Student: An arginine juts from one helix of FlaF, next to a hydrophobic patch. How does a minibinder cover a site like that? Here are the sequences.

Target, the flagellar biosynthesis regulatory protein FlaF from Magnetospirillum: MTVNAYDQTQRDMSTGRAVEARALSRCAIALNDAMTSKEPEALYDAVSLNYRLWLLFYSEIEKNQVDLPPQIRNNVIALASYVVSSAPRAFSGETKVLETLININRNIAAGLMETPPGAAKAAPATQPGEQVPFQSTMA

Starting binder: MTPEERFERLLDGIPVDAAKGRRFQEEVVRILREIGSPEARRALEEIRRVRAEYPDDPLIAAILELRLLSRVLAAR

In silico complex, binder last:
């Protein structure tokens, strides 16, 4: 049974991956709205929500409580480190950091919505070319 | 409205503040009580633990509550 939309809908209902993808997307929207509005409370709220969401994901991966494709797992671990290390700059409203967090959330959400069998991930934009991202992109 | 349709609406309204978090949780609880299965009763017990563990994180609590609801819906 390989009808993609039908199969993905059933997996999302049974595994909760739609929940994670939707939460990441919602945090990306909140970060973008805060960046655009420049309101300090919206910024604090959006950055705080994103920070806590990534700590949850990292904790679950560290405890082997989530069955994720290896590339997604490795990306989540590395990106959680970035989220933690960039937090002071994100809370201060640095646009480059906020844009990076938005893109991270969108890319991971897209990866979570893809099924492992027979469905190739087609979003390579952030994975292989980011060997330098955390040390050298901390502006 | 079917429980699955209500689940999708909850996905679109994941809360960012405590007041929305309480309304969100109330809807999850209502759906679970209407289902009434053994899985739903266990999920209701776990929701109490989720709120105790994450009292200041309505987003995190909502994610965990939705995961519980999703499993109950899939078990039907």
């Amino acid at each position: 049974m390989t009808v993609n939309a039908y199969d993905q809908t059933q997996r999302d209902m049974s595994t909760g991956r739609a929940v994670e993808a939707r939460a990441l997307s919602r945090c990306a929207i909140a970060l973008n709205d805060a960046m655009t509005s420049k309101e300090p409370e919206a910024l604090y709220d959006a950055v705080s929500l994103n920070y806590r969401l990534w700590l949850l994901f990292y904790s679950e991966i560290e405890k082997n409580q989530v069955d994720l494709p290896p590339q997604i797992r490795n990306n989540v671990i590395a990106l959680a480190s970035y989220v933690v290390s960039s937090a002071p700059r994100a809370f201060s409203g640095e646009t480059k950091v906020l844009e990076t967090l938005i893109n991270i959330n969108r890319n991971i959400a897209a990866g979570l919505m893809e099924t492992p069998p027979g469905a190739a991930k087609a979003a390579p934009a952030t994975q292989p070319g980011e060997q330098v991202p955390f040390q050298s992109t901390m502006a | 409205m079917t429980p699955e349709e209500r689940f999708e609406r909850l996905l679109d309204g994941i809360p960012v503040d405590a007041a929305k978090g309480r309304r969100f949780q109330e809807e999850v609880v209502r759906i679970l009580r209407e289902i009434g299965s053994p899985e739903a009763r266990r999920a209701l017990e776990e929701i109490r633990r989720v709120r105790a563990e994450y009292p200041d994180d309505p987003l995190i609590a909502a994610i965990l509550e939705l995961r519980l609801l999703s499993r109950v819906l899939a078990a039907r």

Tutor: That is the target's Arg22, and the patch includes Val19 and Ala23, with Leu49, Leu53 and Leu56 on another helix. The binder faces them with its first and fourth helices and neighbouring loops. Every structure and outcome here is computed, with nothing measured. Each variant is compared with the parent, the best design so far.

Student: What about mutating the binder's aspartate 12 to tyrosine and leucine 66 to proline? Asp12 forms a salt bridge with the target's Arg22, and Leu66 rests against its Val19.

Tutor: The pair is predicted to diminish binding sharply, leaving no reliable pose. Tyrosine gives up the charge and proline tends to break helices, so either could be responsible.

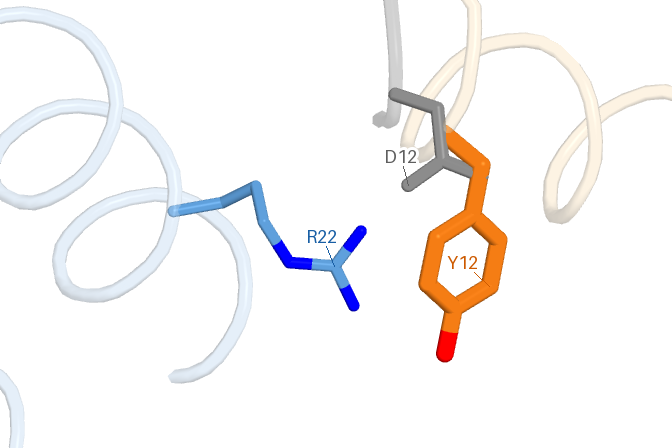
Aspartate 12 to tyrosine near the target's Arg22, overlaid on the parent's pose, with the old side chain gray, the new one orange and target residues blue. In every panel, a dashed line is a polar contact in that particular model; a bond that most other predictions lack is treated as absent in the text.

Student: And glutamate 4 to leucine with arginine 67 to tyrosine? Glu4 grazes the target's Met13, while Arg67 forms salt bridges with its Glu20 and Glu60.

Tutor: Predicted binding is greatly diminished, and the binder's placement becomes uncertain. I suspect the lost salt bridges, though this variant cannot separate the mutations.

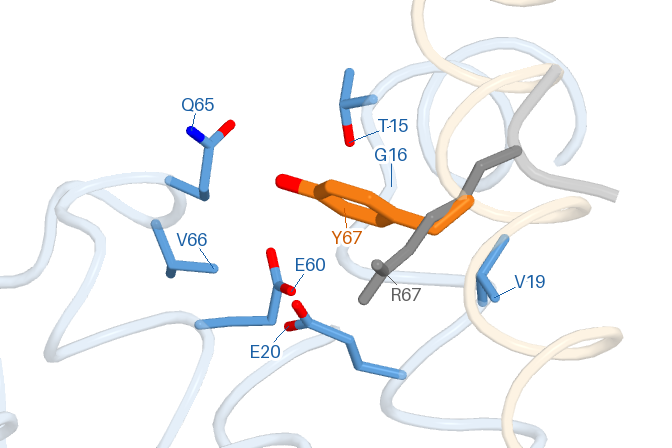
Arginine 67 to tyrosine, with target residues including Val19, Glu20 and Glu60.

Student: Suppose only that partner of the target's glutamates changes, arginine 67 to asparagine?

Tutor: That is predicted to diminish binding, with no trustworthy pose. Asparagine is polar but short and neutral, so it probably cannot replace arginine between the acids.

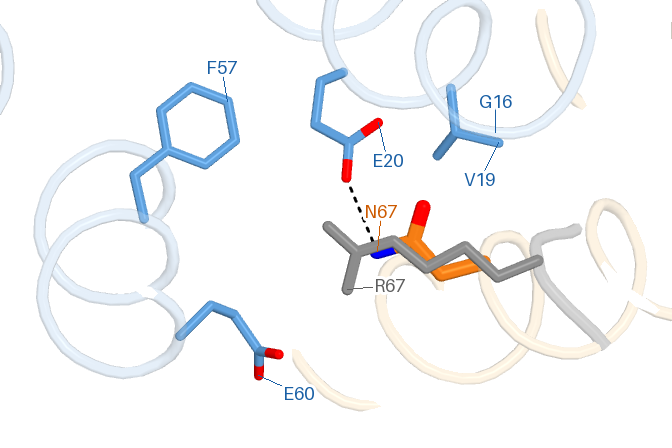
Arginine 67 to asparagine, with target residues including Glu20, Phe57 and Glu60.

Student: Arg67 also lies against the target's Glu20. What does arginine 67 to phenylalanine do?

Tutor: It is expected to diminish binding severely, again without a settled pose. A ring supplies bulk but no charge. All these replacements remove the cation, which suggests that this acidic spot needs one.

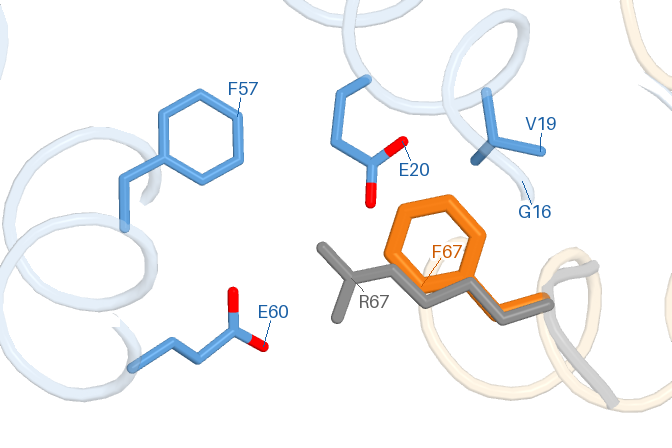
Arginine 67 to phenylalanine, overlaid on the parent's pose near the target's Glu20, Phe57 and Glu60.

Student: What about arginine 30 to glutamate, in the binder's second helix? Arg30 has no lasting contact with the target.

Tutor: Predicted binding is essentially unchanged, so the parent stays. Glu30 makes no steady contact either, although the binder's Leu59 now touches the target's Arg52. The charge reversal is probably too far from the interface to matter.

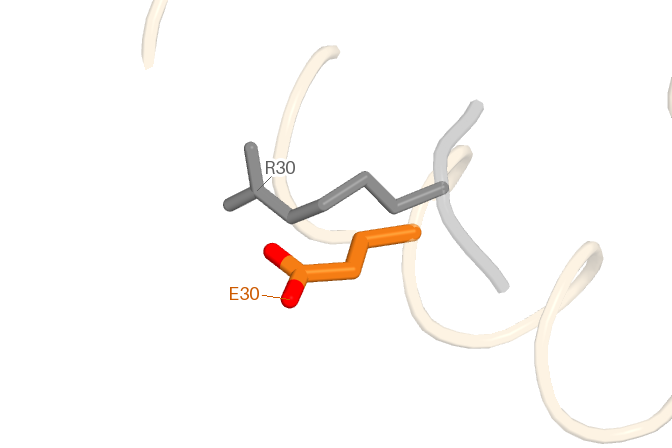
Arginine 30 to glutamate, with no target residue near enough to draw.

Student: The binder's Leu11 sits against the target's Val19 and Arg22. How does leucine 11 to isoleucine fare?

Tutor: It is predicted to diminish binding, and no dependable pose emerges. Isoleucine is equally hydrophobic but branches nearer the backbone, so shape seems to matter here.

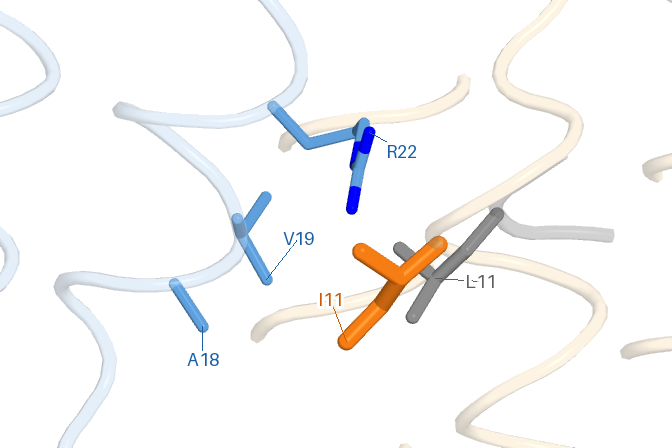
Leucine 11 to isoleucine beside the target's Ala18, Val19 and Arg22.

Student: And leucine 66 to glutamate, where the binder's fourth helix meets the target's Val19?

Tutor: The prediction is strongly diminished binding, with the pose unresolved. Burying a carboxylate against valine is costly, so this position likely needs a nonpolar side chain that suits a helix.

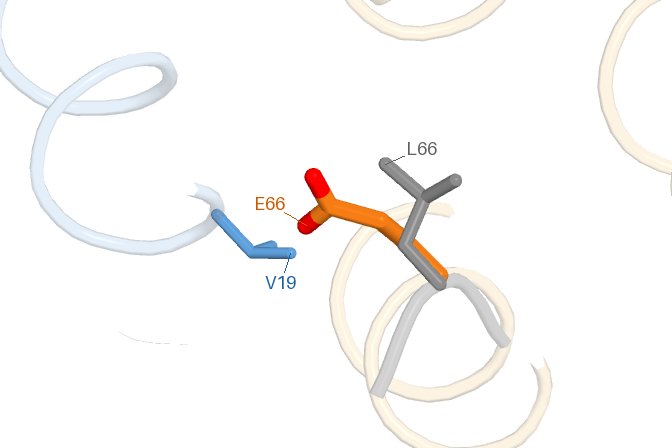
Leucine 66 to glutamate, overlaid on the parent's pose beside the target's Val19.

Student: What if the binder's aspartate 12, paired with the target's Arg22, changes to proline?

Tutor: Binding is predicted to diminish, and the binder finds no convincing position. Like tyrosine, proline cannot form the salt bridge, and it may also distort the end of the first helix.

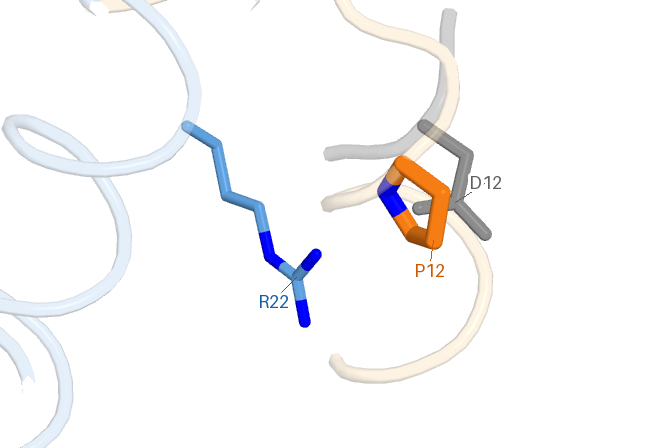
Aspartate 12 to proline near the target's Arg22.

Student: How about isoleucine 14 to aspartate with tyrosine 54 to valine? Both sit in binder loops. Ile14 contacts the target's Arg22 and Ala23 and has a backbone hydrogen bond with its Arg26, while Tyr54 brushes its Leu56.

Tutor: Together they are predicted to diminish binding heavily, and the pose is uncertain. Despite the nearby arginines, aspartate may be a poor substitute for nonpolar packing on Ala23, but the valine could contribute too.

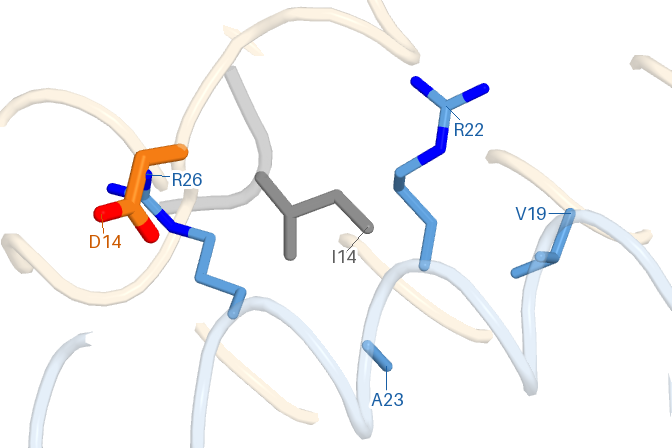
Isoleucine 14 to aspartate, overlaid on the parent's pose by the target's Val19, Arg22, Ala23 and Arg26.

Student: The binder's Asp57 lies against the target's Arg52 in a salt bridge. What happens with aspartate 57 to phenylalanine?

Tutor: Modelled binding is much diminished, with no reliable arrangement. Rings can stack on arginine, but here that apparently cannot replace a compact acid.

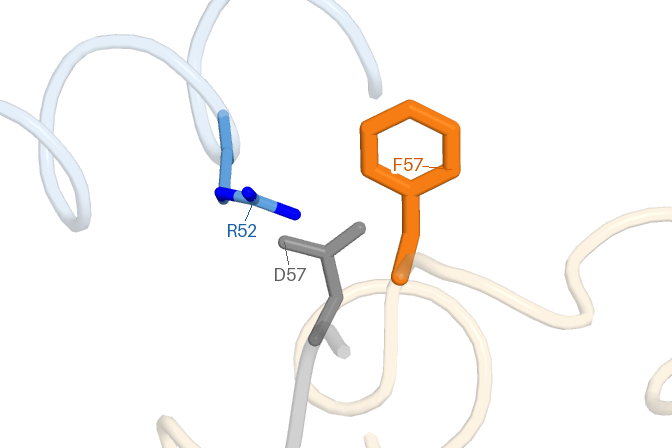
Aspartate 57 to phenylalanine beside the target's Arg52.

Student: And leucine 59 to alanine? Leu59, early in the binder's fourth helix, leans on the target's Leu49.

Tutor: This is predicted to boost binding greatly, and it becomes the parent. Ala59 only skims Leu49 and Arg52, but the pose shifts. The binder's Ile60 trades the target's Leu56 for Leu49, and its Leu64 takes up Leu56. The smaller side chain plausibly lets the whole helix seat better.

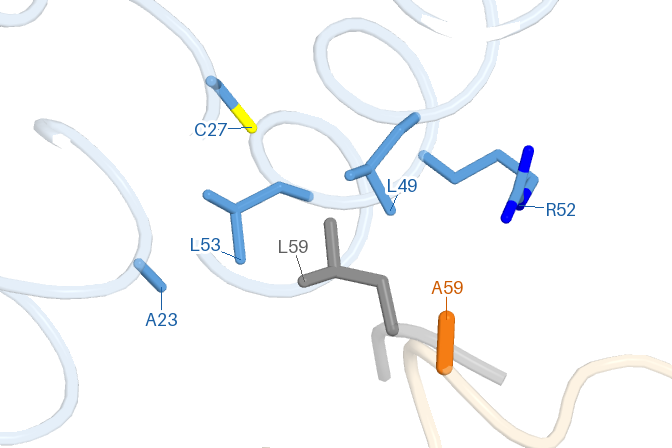
Leucine 59 to alanine, with target residues including Leu49, Arg52 and Leu53.

Student: In this parent, Leu11 nestles against the target's Ala18, Val19 and Arg22. What of leucine 11 to arginine?

Tutor: Expect greatly diminished binding. The pose moves, and the binder's Arg71 reaches the target's Thr15. Arg11 still touches Arg22 but leaves Ala18 and Val19, so it probably sacrifices leucine's fit while adding repulsion between positive charges.

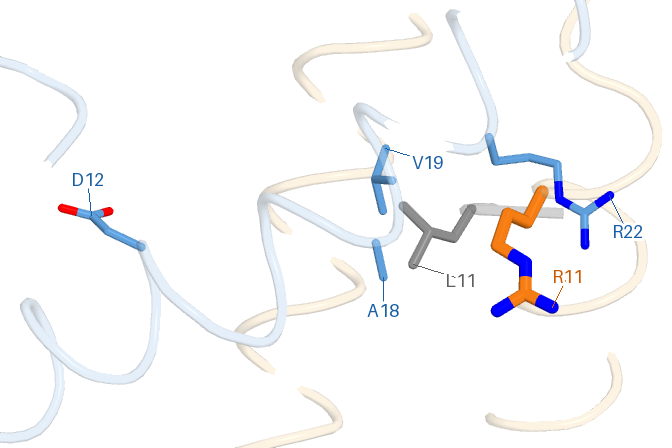
Leucine 11 to arginine among the target's Asp12, Ala18, Val19 and Arg22.

Student: Now glutamate 4 to leucine with valine 16 to aspartate? Glu4 has no steady partner in this parent, and Val16 touches the target's Arg26 and Leu49.

Tutor: A large drop in binding is predicted. Leu4 meets the target's Tyr6, Thr9 and Met13, but Asp16 lands near its like-charged Asp45. In the shifted pose, the binder's Ile14 loses Arg22 and Ala23, and its Arg67 stops resting on Glu20. Repulsion is a plausible cause, though Leu4 is never tested alone.

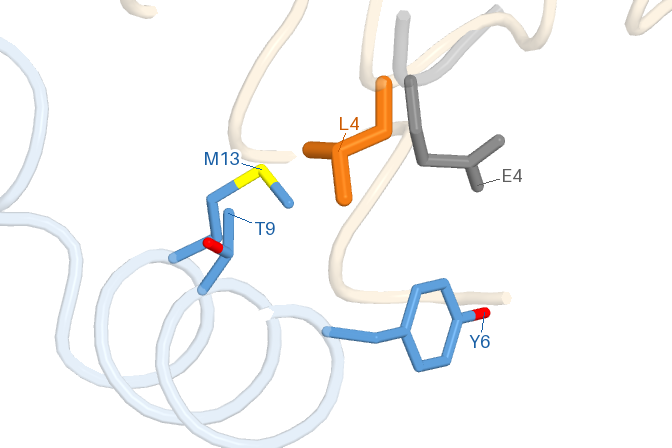
Glutamate 4 to leucine by the target's Tyr6, Thr9 and Met13, with the parent overlaid on the new pose.

Student: What about alanine 59 to aspartate with isoleucine 60 to tryptophan? Ala59 lightly touches the target's Leu49 and Arg52, and Ile60 fits against its Leu49, Arg52 and Leu53.

Tutor: They are predicted to diminish binding substantially. Asp59 gains a salt bridge with Arg52, and Trp60 covers Arg52, Leu53 and Leu56. The pose shifts, bringing the binder's Arg67 onto Leu56, while its Asp57 loses packing with Arg52 and its Ile63 leaves Ala23. Added bulk at either position may unseat the helix.

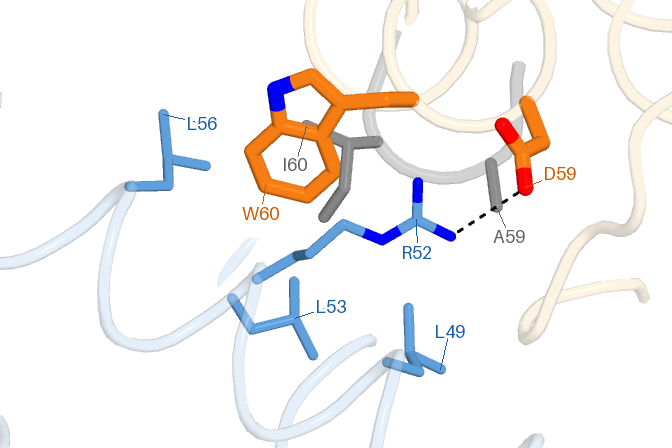
Isoleucine 60 to tryptophan and alanine 59 to aspartate, facing the target's Leu49, Arg52, Leu53 and Leu56.

Student: And glutamate 8 to leucine with aspartate 12 to lysine? The binder's Glu8 now just reaches the target's Arg22, while its Asp12 keeps the salt bridge.

Tutor: Computed binding is far weaker. Leu8 contacts the target's Thr9, and Lys12 grazes its Arg26. Neither mutation is isolated, but Arg22 is left without these acidic neighbours, a likely cost.

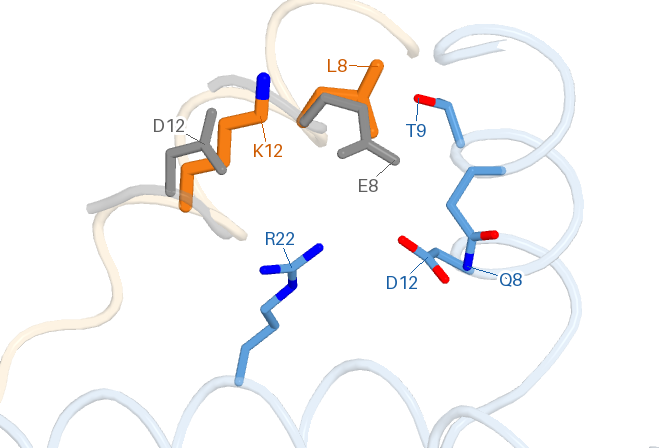
Glutamate 8 to leucine and aspartate 12 to lysine, with the target's Gln8, Thr9, Asp12 and Arg22.

Student: How about leucine 11 to tryptophan with aspartate 57 to glutamate? Leu11 contacts the target's Ala18, Val19 and Arg22, and Asp57 pairs with its Arg52.

Tutor: This combination is predicted to diminish binding steeply. Glu57 keeps the salt bridge. Trp11 touches Val19, Arg22 and Ala23, with a backbone hydrogen bond to Arg26. As the pose shifts, the binder's Glu8 pairs with Arg22 and its Ala59 meets Leu49, but its Asp12 and Ile14 lose Arg22, and its Phe7 loses Val19. The ring may crowd its neighbours, although the longer acid could also matter.

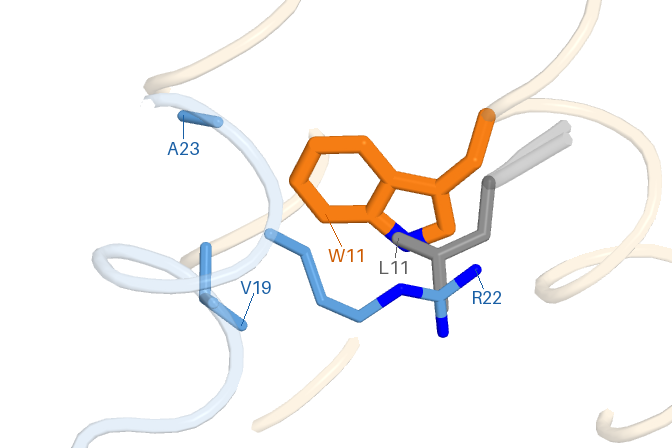
Leucine 11 to tryptophan near the target's Val19, Arg22 and Ala23, with the parent overlaid on the new pose.

Student: What about glycine 21 to alanine with serine 70 to lysine? Gly21 has no steady target contact, and Ser70 brushes the target's Val19.

Tutor: These are predicted to boost binding, and both carry forward. Lys70 lies along Val19 and hydrogen bonds to the backbone of the target's Thr15. The binder's Glu8 and Leu11 gain contact with the target's Asp12, and its Val16 with Asp45. Ala21 stays off the interface but may steady the second helix, so the gain could come from either mutation.

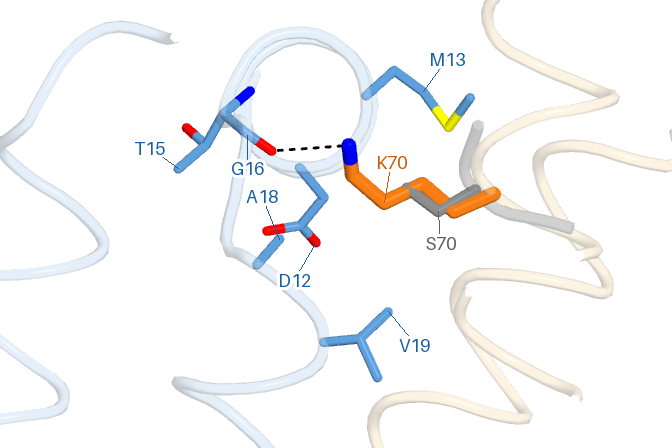
Serine 70 to lysine, with target residues including Thr15, Gly16 and Val19.

Student: Which design is best overall?

Tutor: The one with leucine 59 to alanine, glycine 21 to alanine and serine 70 to lysine. Its interface is confidently modelled, and its predicted binding is far stronger than the starting binder's.

Final binder: MTPEERFERLLDGIPVDAAKARRFQEEVVRILREIGSPEARRALEEIRRVRAEYPDDPAIAAILELRLLKRVLAAR

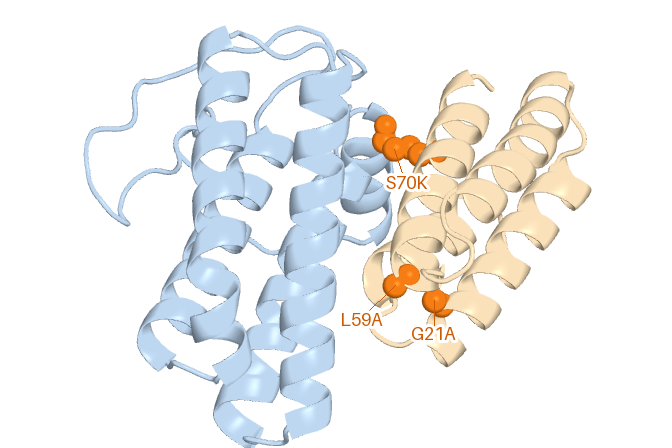
The final complex, with the target pale blue, the binder pale orange and side chains that differ from the start as orange spheres.

Student: So what does this target want from a binder?

Tutor: The predictions favor nonpolar packing bordered by matched charges. The target's Val19 and Ala23 take the binder's Phe7, Leu11, Ile14, Ile63 and Leu66, with leucine's shape preferred at 11. The target's Leu49, Leu53 and Leu56 take Val16, Ile60 and Leu64, helped by a small residue at 59.

Around that core, they favor binder acids at 8 and 12 for the target's Arg22, aspartate at 57 for its Arg52, and arginine at 67 for its Glu20 and Glu60. Lysine at 70 and alanine at 21 are supported only as a pair.

They disfavor removing those salt bridges, burying an acid against Val19 and putting proline in the contacting helices. Less certainly, they disfavor tryptophan at 11 or 60 and like charges near the target's Arg22 or Asp45. A new contact appears worthwhile only if the rest of the binder stays well seated.